Mutating a nanobody against a mite L-dopachrome isomerase

The target was L-dopachrome isomerase from Acari.

Target sequence: MPVFVVNTNVKDVPKDFKQLATEAVAKSLGKPVSYVAVQVNAGQNLSFGGTDEPAALCDLTSIGALSVESNKKHSKALMNLLEKQLGVSSQRVYISFHNLNKADIGFSGTTFDDLM

Starting nanobody, numbered sequentially along the chain: QVQLQESGGGLVQAGGSLRLSCAASGRTRRVLGMGWFRKAPGKEREFVAAIDFAINITYYADSVKGRFAFSRDNAKNTVYLQMNSLKPEDTAVYYCVALTQIDVDLDDADNYEYWGQGTQVTVSS

Structure prediction before any mutation:
């Protein structure tokens, strides 16, 4: 159930960005694309380091596949995606990683505790 | 425990058809997906087809797309594999498999907790 949220001051987000992000998240986490959700909030009023240059504030939520070492890999992969697709430097991106228990995510009228 | 019983294997000439069946019994409420893997002599187990019950999506290996059709009984305890246009390279033991978790890759054998005994499919040239 990975959820990737991107908040960026970049206004012109490629139309296929959600698909590309879905694939990058799935590959990096070892999770199926059919369980990945992506939200992109373009044109947001944000600053980074006191400037309005291109930046992004992101959240990556998952049941597992997040750890000290794997998060370094996810950072690299997702920041490469953001730079290539949005022109945002990796030095102007924060990604917050949220490793949730399966009991804390609702899906299909229940939680993943019933489904995992 | 979940038990899986395959049936429908056999000997068929190239170009022919077979229909495999797999009935699940036991603690089937925990079964969240079912599918088929196959093993030919001298080869590793190969993903064939599977369904994720929670999202009702069926996946096929590229080698069988367009020739094999996966289906499911309305009672949800039995799945079928209709195998058409069979080739000698389809010769293998076919294993029914069951998932008790979602949010995993269906083509990875390590994600399947339950395996049937297997049914032999032999395609003669």
């Amino acid at each position: 159930m990975p959820v990737f949220v991107v908040n960026t001051n970049v206004k012109d987000v490629p139309k296929d960005f959600k698909q590309l992000a879905t694939e990058a998240v799935a590959k990096s986490l070892g999770k199926p694309v059919s369980y990945v959700a992506v939200q992109v909030n373009a044109g947001q009023n944000l600053s980074f380091g006191g400037t309005d240059e291109p930046a992004a504030l992101c959240d990556l939520t998952s049941i597992g596949a997040l750890s000290v070492e794997s998060n370094k890999k996810h950072s690299k992969a997702l920041m490469n995606l953001l730079e290539k697709q949005l022109g945002v430097s990796s030095q102007r991106v924060y990604i917050s990683f949220h490793n949730l228990n399966k009991a804390d995510i609702g899906f299909s009228g229940t939680t993943f505790d019933d489904l995992m | 425990q979940v038990q899986l019983q395959e049936s429908g294997g056999g000997l068929v000439q190239a170009g022919g058809s077979l229909r495999l069946s797999c009935a699940a019994s036991g603690r089937t409420r925990r079964v969240l997906g079912m599918g088929w893997f196959r093993k030919a002599p001298g080869k590793e187990r190969e993903f064939v087809a599977a369904i994720d019950f929670a999202i009702n999506i069926t996946y096929y290996a590229d080698s069988v797309k367009g020739r094999f059709a996966f289906s499911r009984d309305n009672a949800k305890n039995t799945v079928y594999l209709q195998m058409n246009s069979l080739k000698p390279e389809d010769t293998a033991v076919y294993y029914c498999v069951a998932l008790t978790q979602i949010d995993v890759d269906l083509d990875d054998a390590d994600n399947y907790e339950y395996w049937g005994q297997g049914t032999q499919v032999t395609v003669s040239s």

All structures and binding outcomes described here were computed, and none was measured.

1. D103E sent computed binding sharply down, leaving the starting design as the incumbent. Asp103, in the binder's CDR3, had formed a salt bridge with target Lys31, hydrogen-bonded to the backbone of Met1, and lain against Lys31 and Tyr35. The variant could not be placed reliably on the target. Glutamate keeps the charge but adds a methylene, which suggested that the carboxylate's exact position mattered.

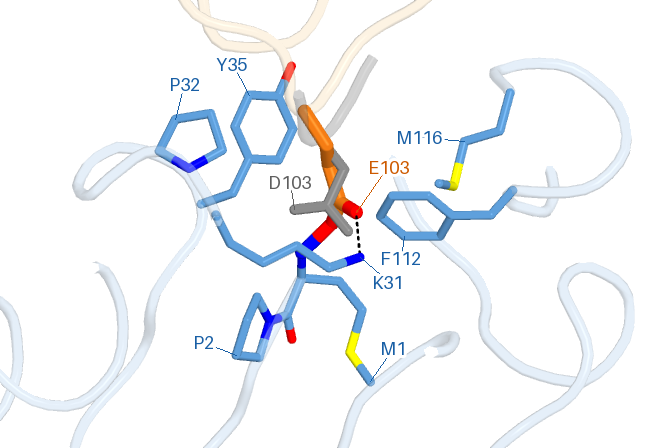
D103E is shown with the old side chain in gray, the new one in orange, and target residues, including Met1, Lys31 and Tyr35, in blue. Each close-up shows one of several predicted models, with close polar atoms joined by dashes; the text follows the consensus of the predictions, so the two can differ.

2. I55M, in CDR2, left computed binding about the same and was not kept. Ile55 had rested on target Tyr35, and the longer, more flexible methionine reached Phe107 as well. Either hydrophobic side chain seemed to suit these rings, and the added contact brought no clear advantage.

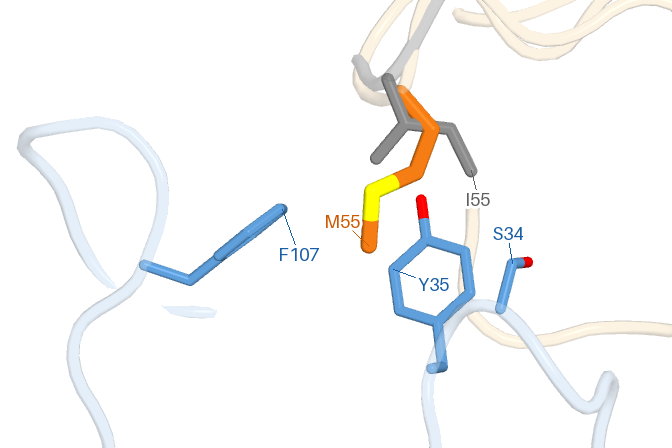
I55M is shown with target Ser34, Tyr35 and Phe107.

3. Together, D52F and D103N made a far poorer predicted binder, and both were dropped. Asp52, in CDR2, had leaned on target Tyr35 and hydrogen-bonded to it. Phenylalanine's side chain cannot form that bond, and asparagine at binder position 103 cannot form a salt bridge with target Lys31. Either loss could explain why no dependable binding mode emerged.

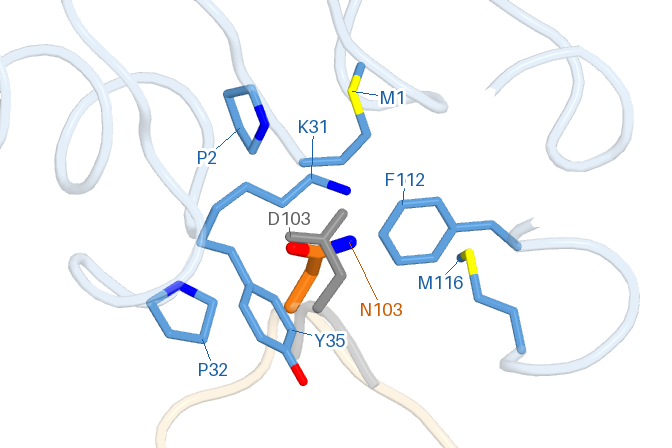
D103N is shown among target residues including Met1, Lys31 and Tyr35.

4. The pairing of I57L and Q101L was computed to be strongly unfavorable, so the incumbent stayed. In CDR2, Ile57 had only grazed target Ser34, while Gln101 in CDR3 had sat against target Met116. Replacing the more engaged glutamine was a plausible cause, but neither mutation was tried alone and the variant's placement was uncertain.

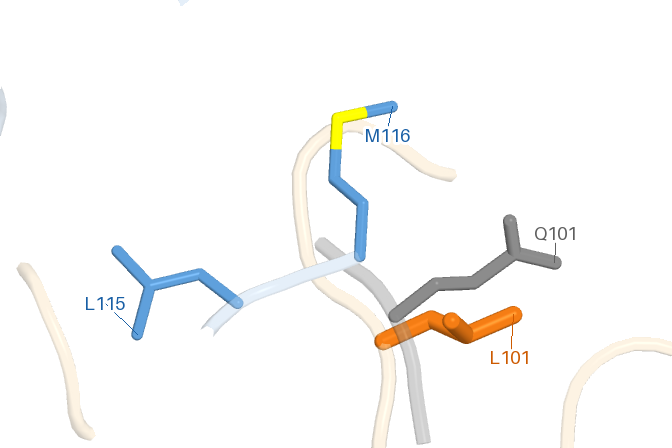
Q101L is shown beside target Leu115 and Met116.

5. With A54V and I55M, computed binding went far down, and the pair was discarded. Ala54, in CDR2, had lightly brushed target Tyr35 and Phe107. Since I55M alone had been neutral, adding valine made the difference in this background. Perhaps the adjacent valine and methionine crowded each other, but there was no trustworthy complex to confirm it.

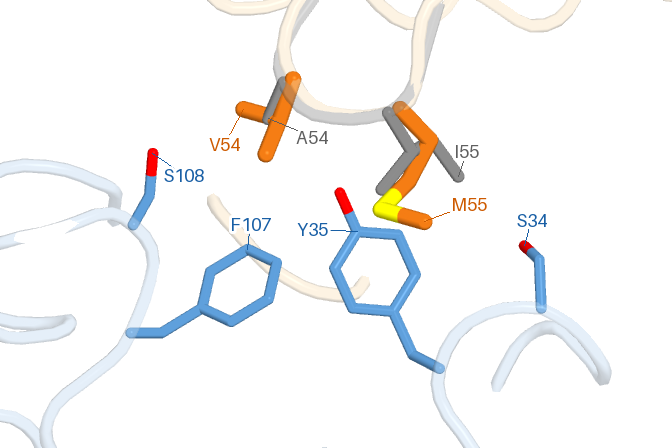
I55M and A54V are laid onto the earlier design's pose, with target Ser34, Tyr35, Phe107 and Ser108.

6. A variant carrying L32F and I102K was a much poorer predicted binder and was set aside. Leu32, in CDR1, had contacted target Leu115. Ile102, in CDR3, had nestled among target Tyr35, Phe107, Phe112 and Leu115, with a backbone-to-backbone hydrogen bond to Leu115. No convincing arrangement survived. Burying lysine's charge in that hydrophobic patch was probably costly, though the bulkier Phe32 on the binder may have contributed.

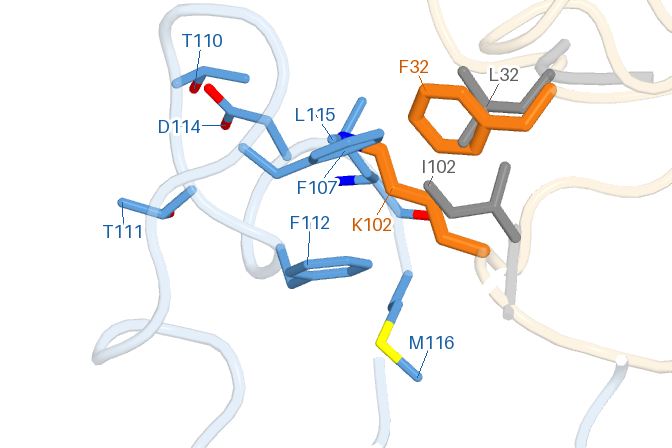
I102K and L32F are laid onto the earlier design's pose, near target residues including Phe107, Phe112 and Leu115.

7. A109E was computed to be roughly neutral and was not carried forward. Neither alanine nor glutamate at this CDR3 position made lasting contact with the target, which probably explained why a new charge was tolerated. Elsewhere, binder Asp103 picked up a contact with target Met116, to no evident benefit.

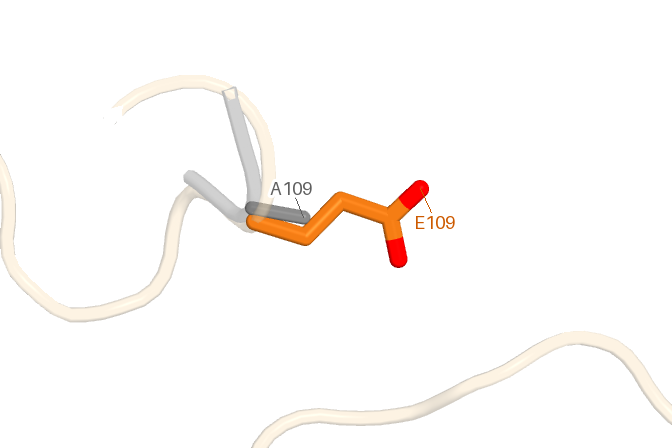
A109E is shown with no target residue close enough to be drawn.

8. Computed binding held about level with I102V, and the incumbent kept its isoleucine. The smaller valine retained the contacts with target Tyr35, Phe112 and Leu115, along with the backbone hydrogen bond, but no longer reached Phe107. Binder Ile55 now met that ring, and binder Asp103 met target Met116, possibly making up for the loss.

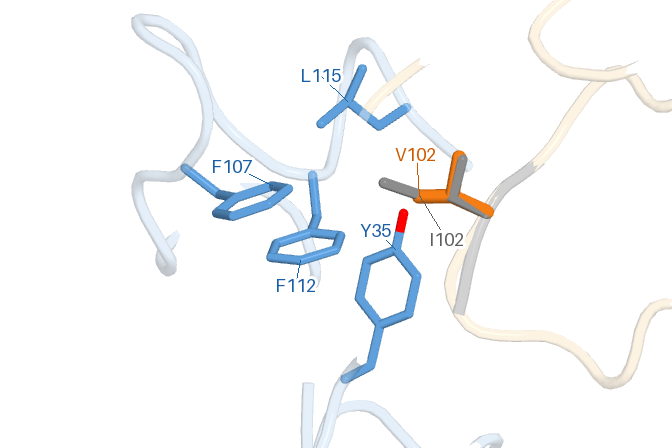
I102V is shown with target Tyr35, Phe107, Phe112 and Leu115.

9. R30Y, in CDR1, gave a poorer predicted binder and was dropped. Arg30 had only skimmed target Met116, and tyrosine found no stable contact. So faint a contact did little to explain the decline, although arginine's positive charge might have been useful near the end of the target chain.

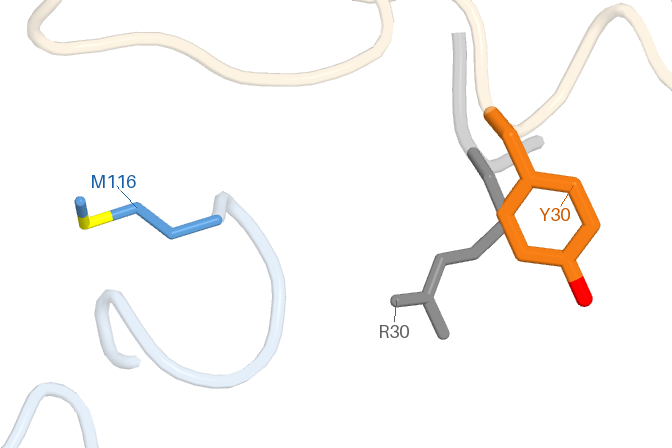
R30Y is shown with target Met116.

10. Combining D52N with D103R drove computed binding steeply down, and neither was retained. The variant had no reliable position on the target. Asparagine could in principle have preserved the hydrogen bond to target Tyr35, whereas arginine put a long, positive side chain where aspartate had paired with target Lys31. Charge reversal was the likelier cause, though the effects were not separated.

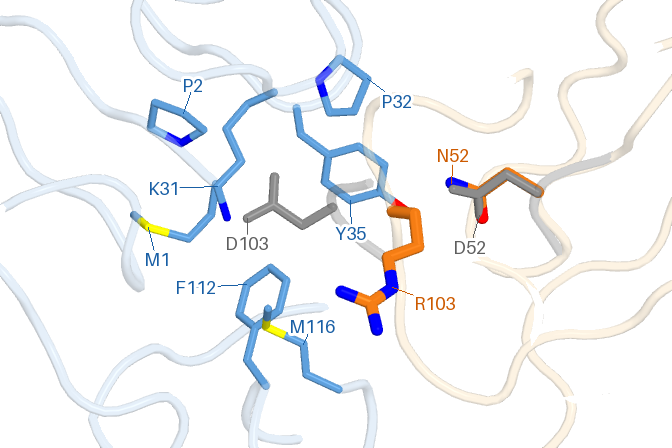
D103R and D52N are laid onto the earlier design's pose, with target residues including Met1, Lys31 and Tyr35.

11. D52E with D105T was computed to be highly unfavorable, and the incumbent stood. Asp105, in CDR3, had made only glancing contact with target Gly30, Lys31 and Pro32. Lengthening binder Asp52 may have spoiled its hydrogen bond to target Tyr35, but the modelled complex was too uncertain to tell, and threonine could also have been responsible.

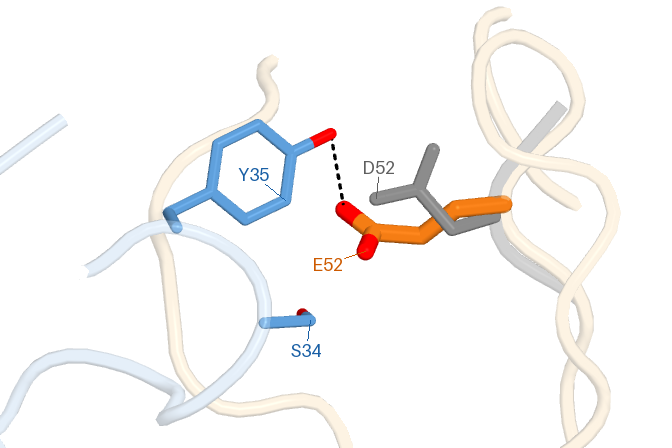
D52E is shown beside target Ser34 and Tyr35.

12. On its own, D103S produced a far poorer predicted binder and was discarded. No credible bound structure emerged. Serine is shorter than aspartate and uncharged, so it could not keep the salt bridge to target Lys31 and may have fallen short of the Met1 backbone. Taken with D103E, this suggested a need for both charge and length.

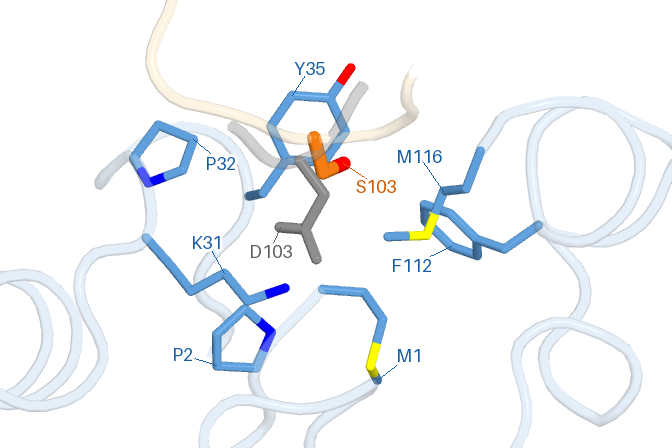
D103S is laid onto the earlier design's pose, near target residues including Met1, Lys31 and Tyr35.

13. With A54V and D108R, computed binding went up, and this variant became the incumbent. Binder Val54 brushed target Ser108 and Leu115 in addition to Tyr35 and Phe107, while CDR3 position 108 had no persistent target contact before or after. Binder Ile55 and Asp103 gained contacts with target Phe107 and Met116, respectively, but they had also done so in the neutral I102V variant. Fuller hydrophobic packing or the altered charge might have helped, and neither mutation could be credited alone. The contrast with variant 5 suggested that valine's effect depended on the accompanying mutation.

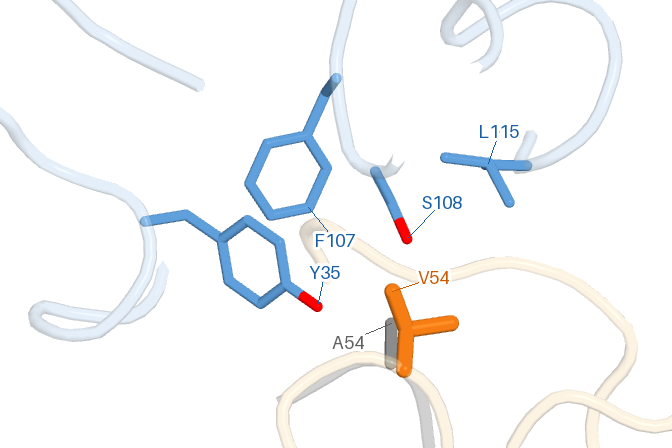
A54V is shown with target Tyr35, Phe107, Ser108 and Leu115.

14. V54W and D105F, made on the new incumbent, were computed to be very unfavorable and were not kept. Binder Val54 had lightly touched the patch around target Phe107, and binder Asp105 the loop around target Lys31. Either site may have lacked room for an aromatic side chain, but without a dependable structure this remained a guess.

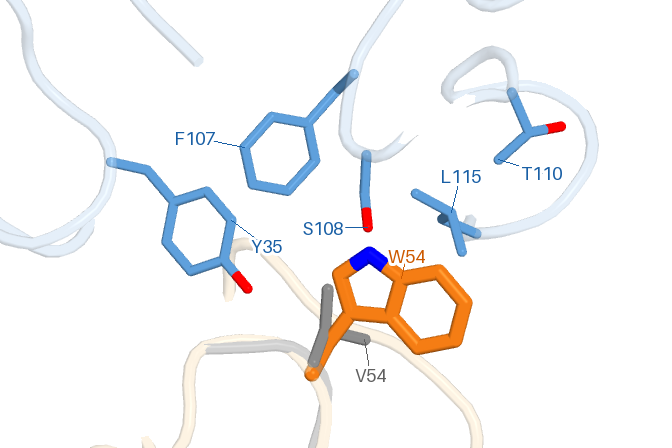
V54W is shown with target Tyr35, Phe107, Ser108, Thr110 and Leu115.

15. D105L yielded a better predicted binder, which became the incumbent. Where aspartate had merely grazed target Gly30, Lys31 and Pro32, leucine settled against them. A nearby lysine might seem to call for an acid, but its methylene chain and the proline ring offer nonpolar surface. Leucine probably suited that surface, while binder Asp103 still supplied the salt bridge.

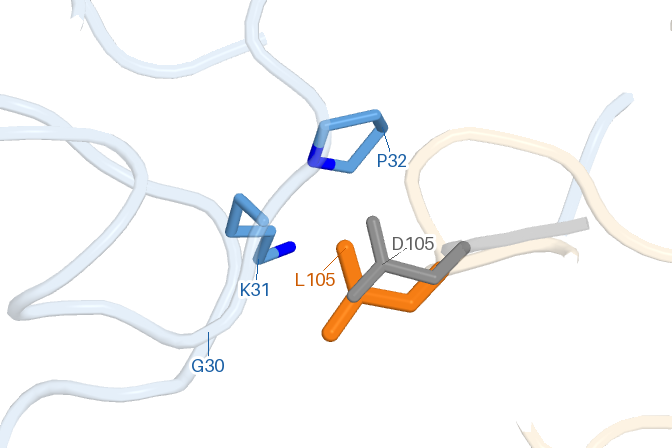
D105L is shown with target Gly30, Lys31 and Pro32.

The best design overall carried A54V, D105L and D108R. It was a far better predicted binder than the starting nanobody, although its interface was modelled with only moderate confidence.

Final sequence: QVQLQESGGGLVQAGGSLRLSCAASGRTRRVLGMGWFRKAPGKEREFVAAIDFVINITYYADSVKGRFAFSRDNAKNTVYLQMNSLKPEDTAVYYCVALTQIDVLLDRADNYEYWGQGTQVTVSS

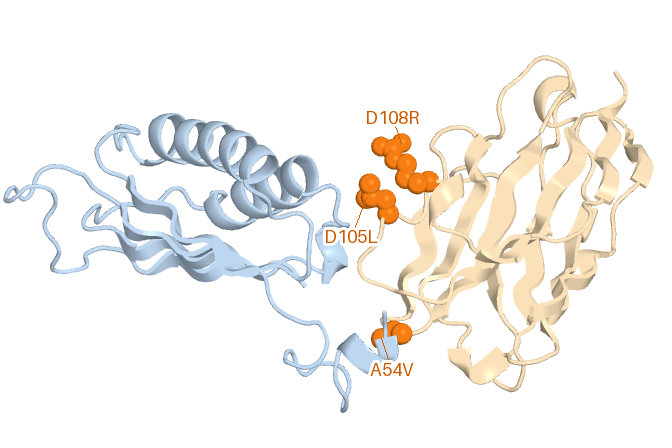
The whole final complex is shown with the target in pale blue, the binder in pale orange, and the side chains changed by A54V, D105L and D108R as orange spheres.

Against this target, the predictions favored precisely placed polar groups beside moderately sized hydrophobic ones. The clearest preference was for aspartate at binder position 103, facing target Met1, Lys31 and Tyr35. Position 102 accepted isoleucine or valine against the target's aromatic patch and Leu115, and position 55 accepted isoleucine or, alongside Ala54, methionine. Leucine was preferred to aspartate at 105, against the target loop from Gly30 to Pro32, and binder Val54 and Arg108 were favored as a pair.

The best design also kept binder Asp52 and Tyr59, hydrogen-bonded to target Tyr35 and Ser34, and binder Leu32 and Gln101, resting on target Leu115 and Met116, though none of these was mutated alone. The predictions argued against lengthening or neutralizing binder Asp103, placing tyrosine at 30, and combining Val54 with Met55. On the weaker evidence of paired mutations, they also discouraged replacing Asp52, putting a positive charge at 102 or 103, and adding large aromatic side chains at 54 or 105.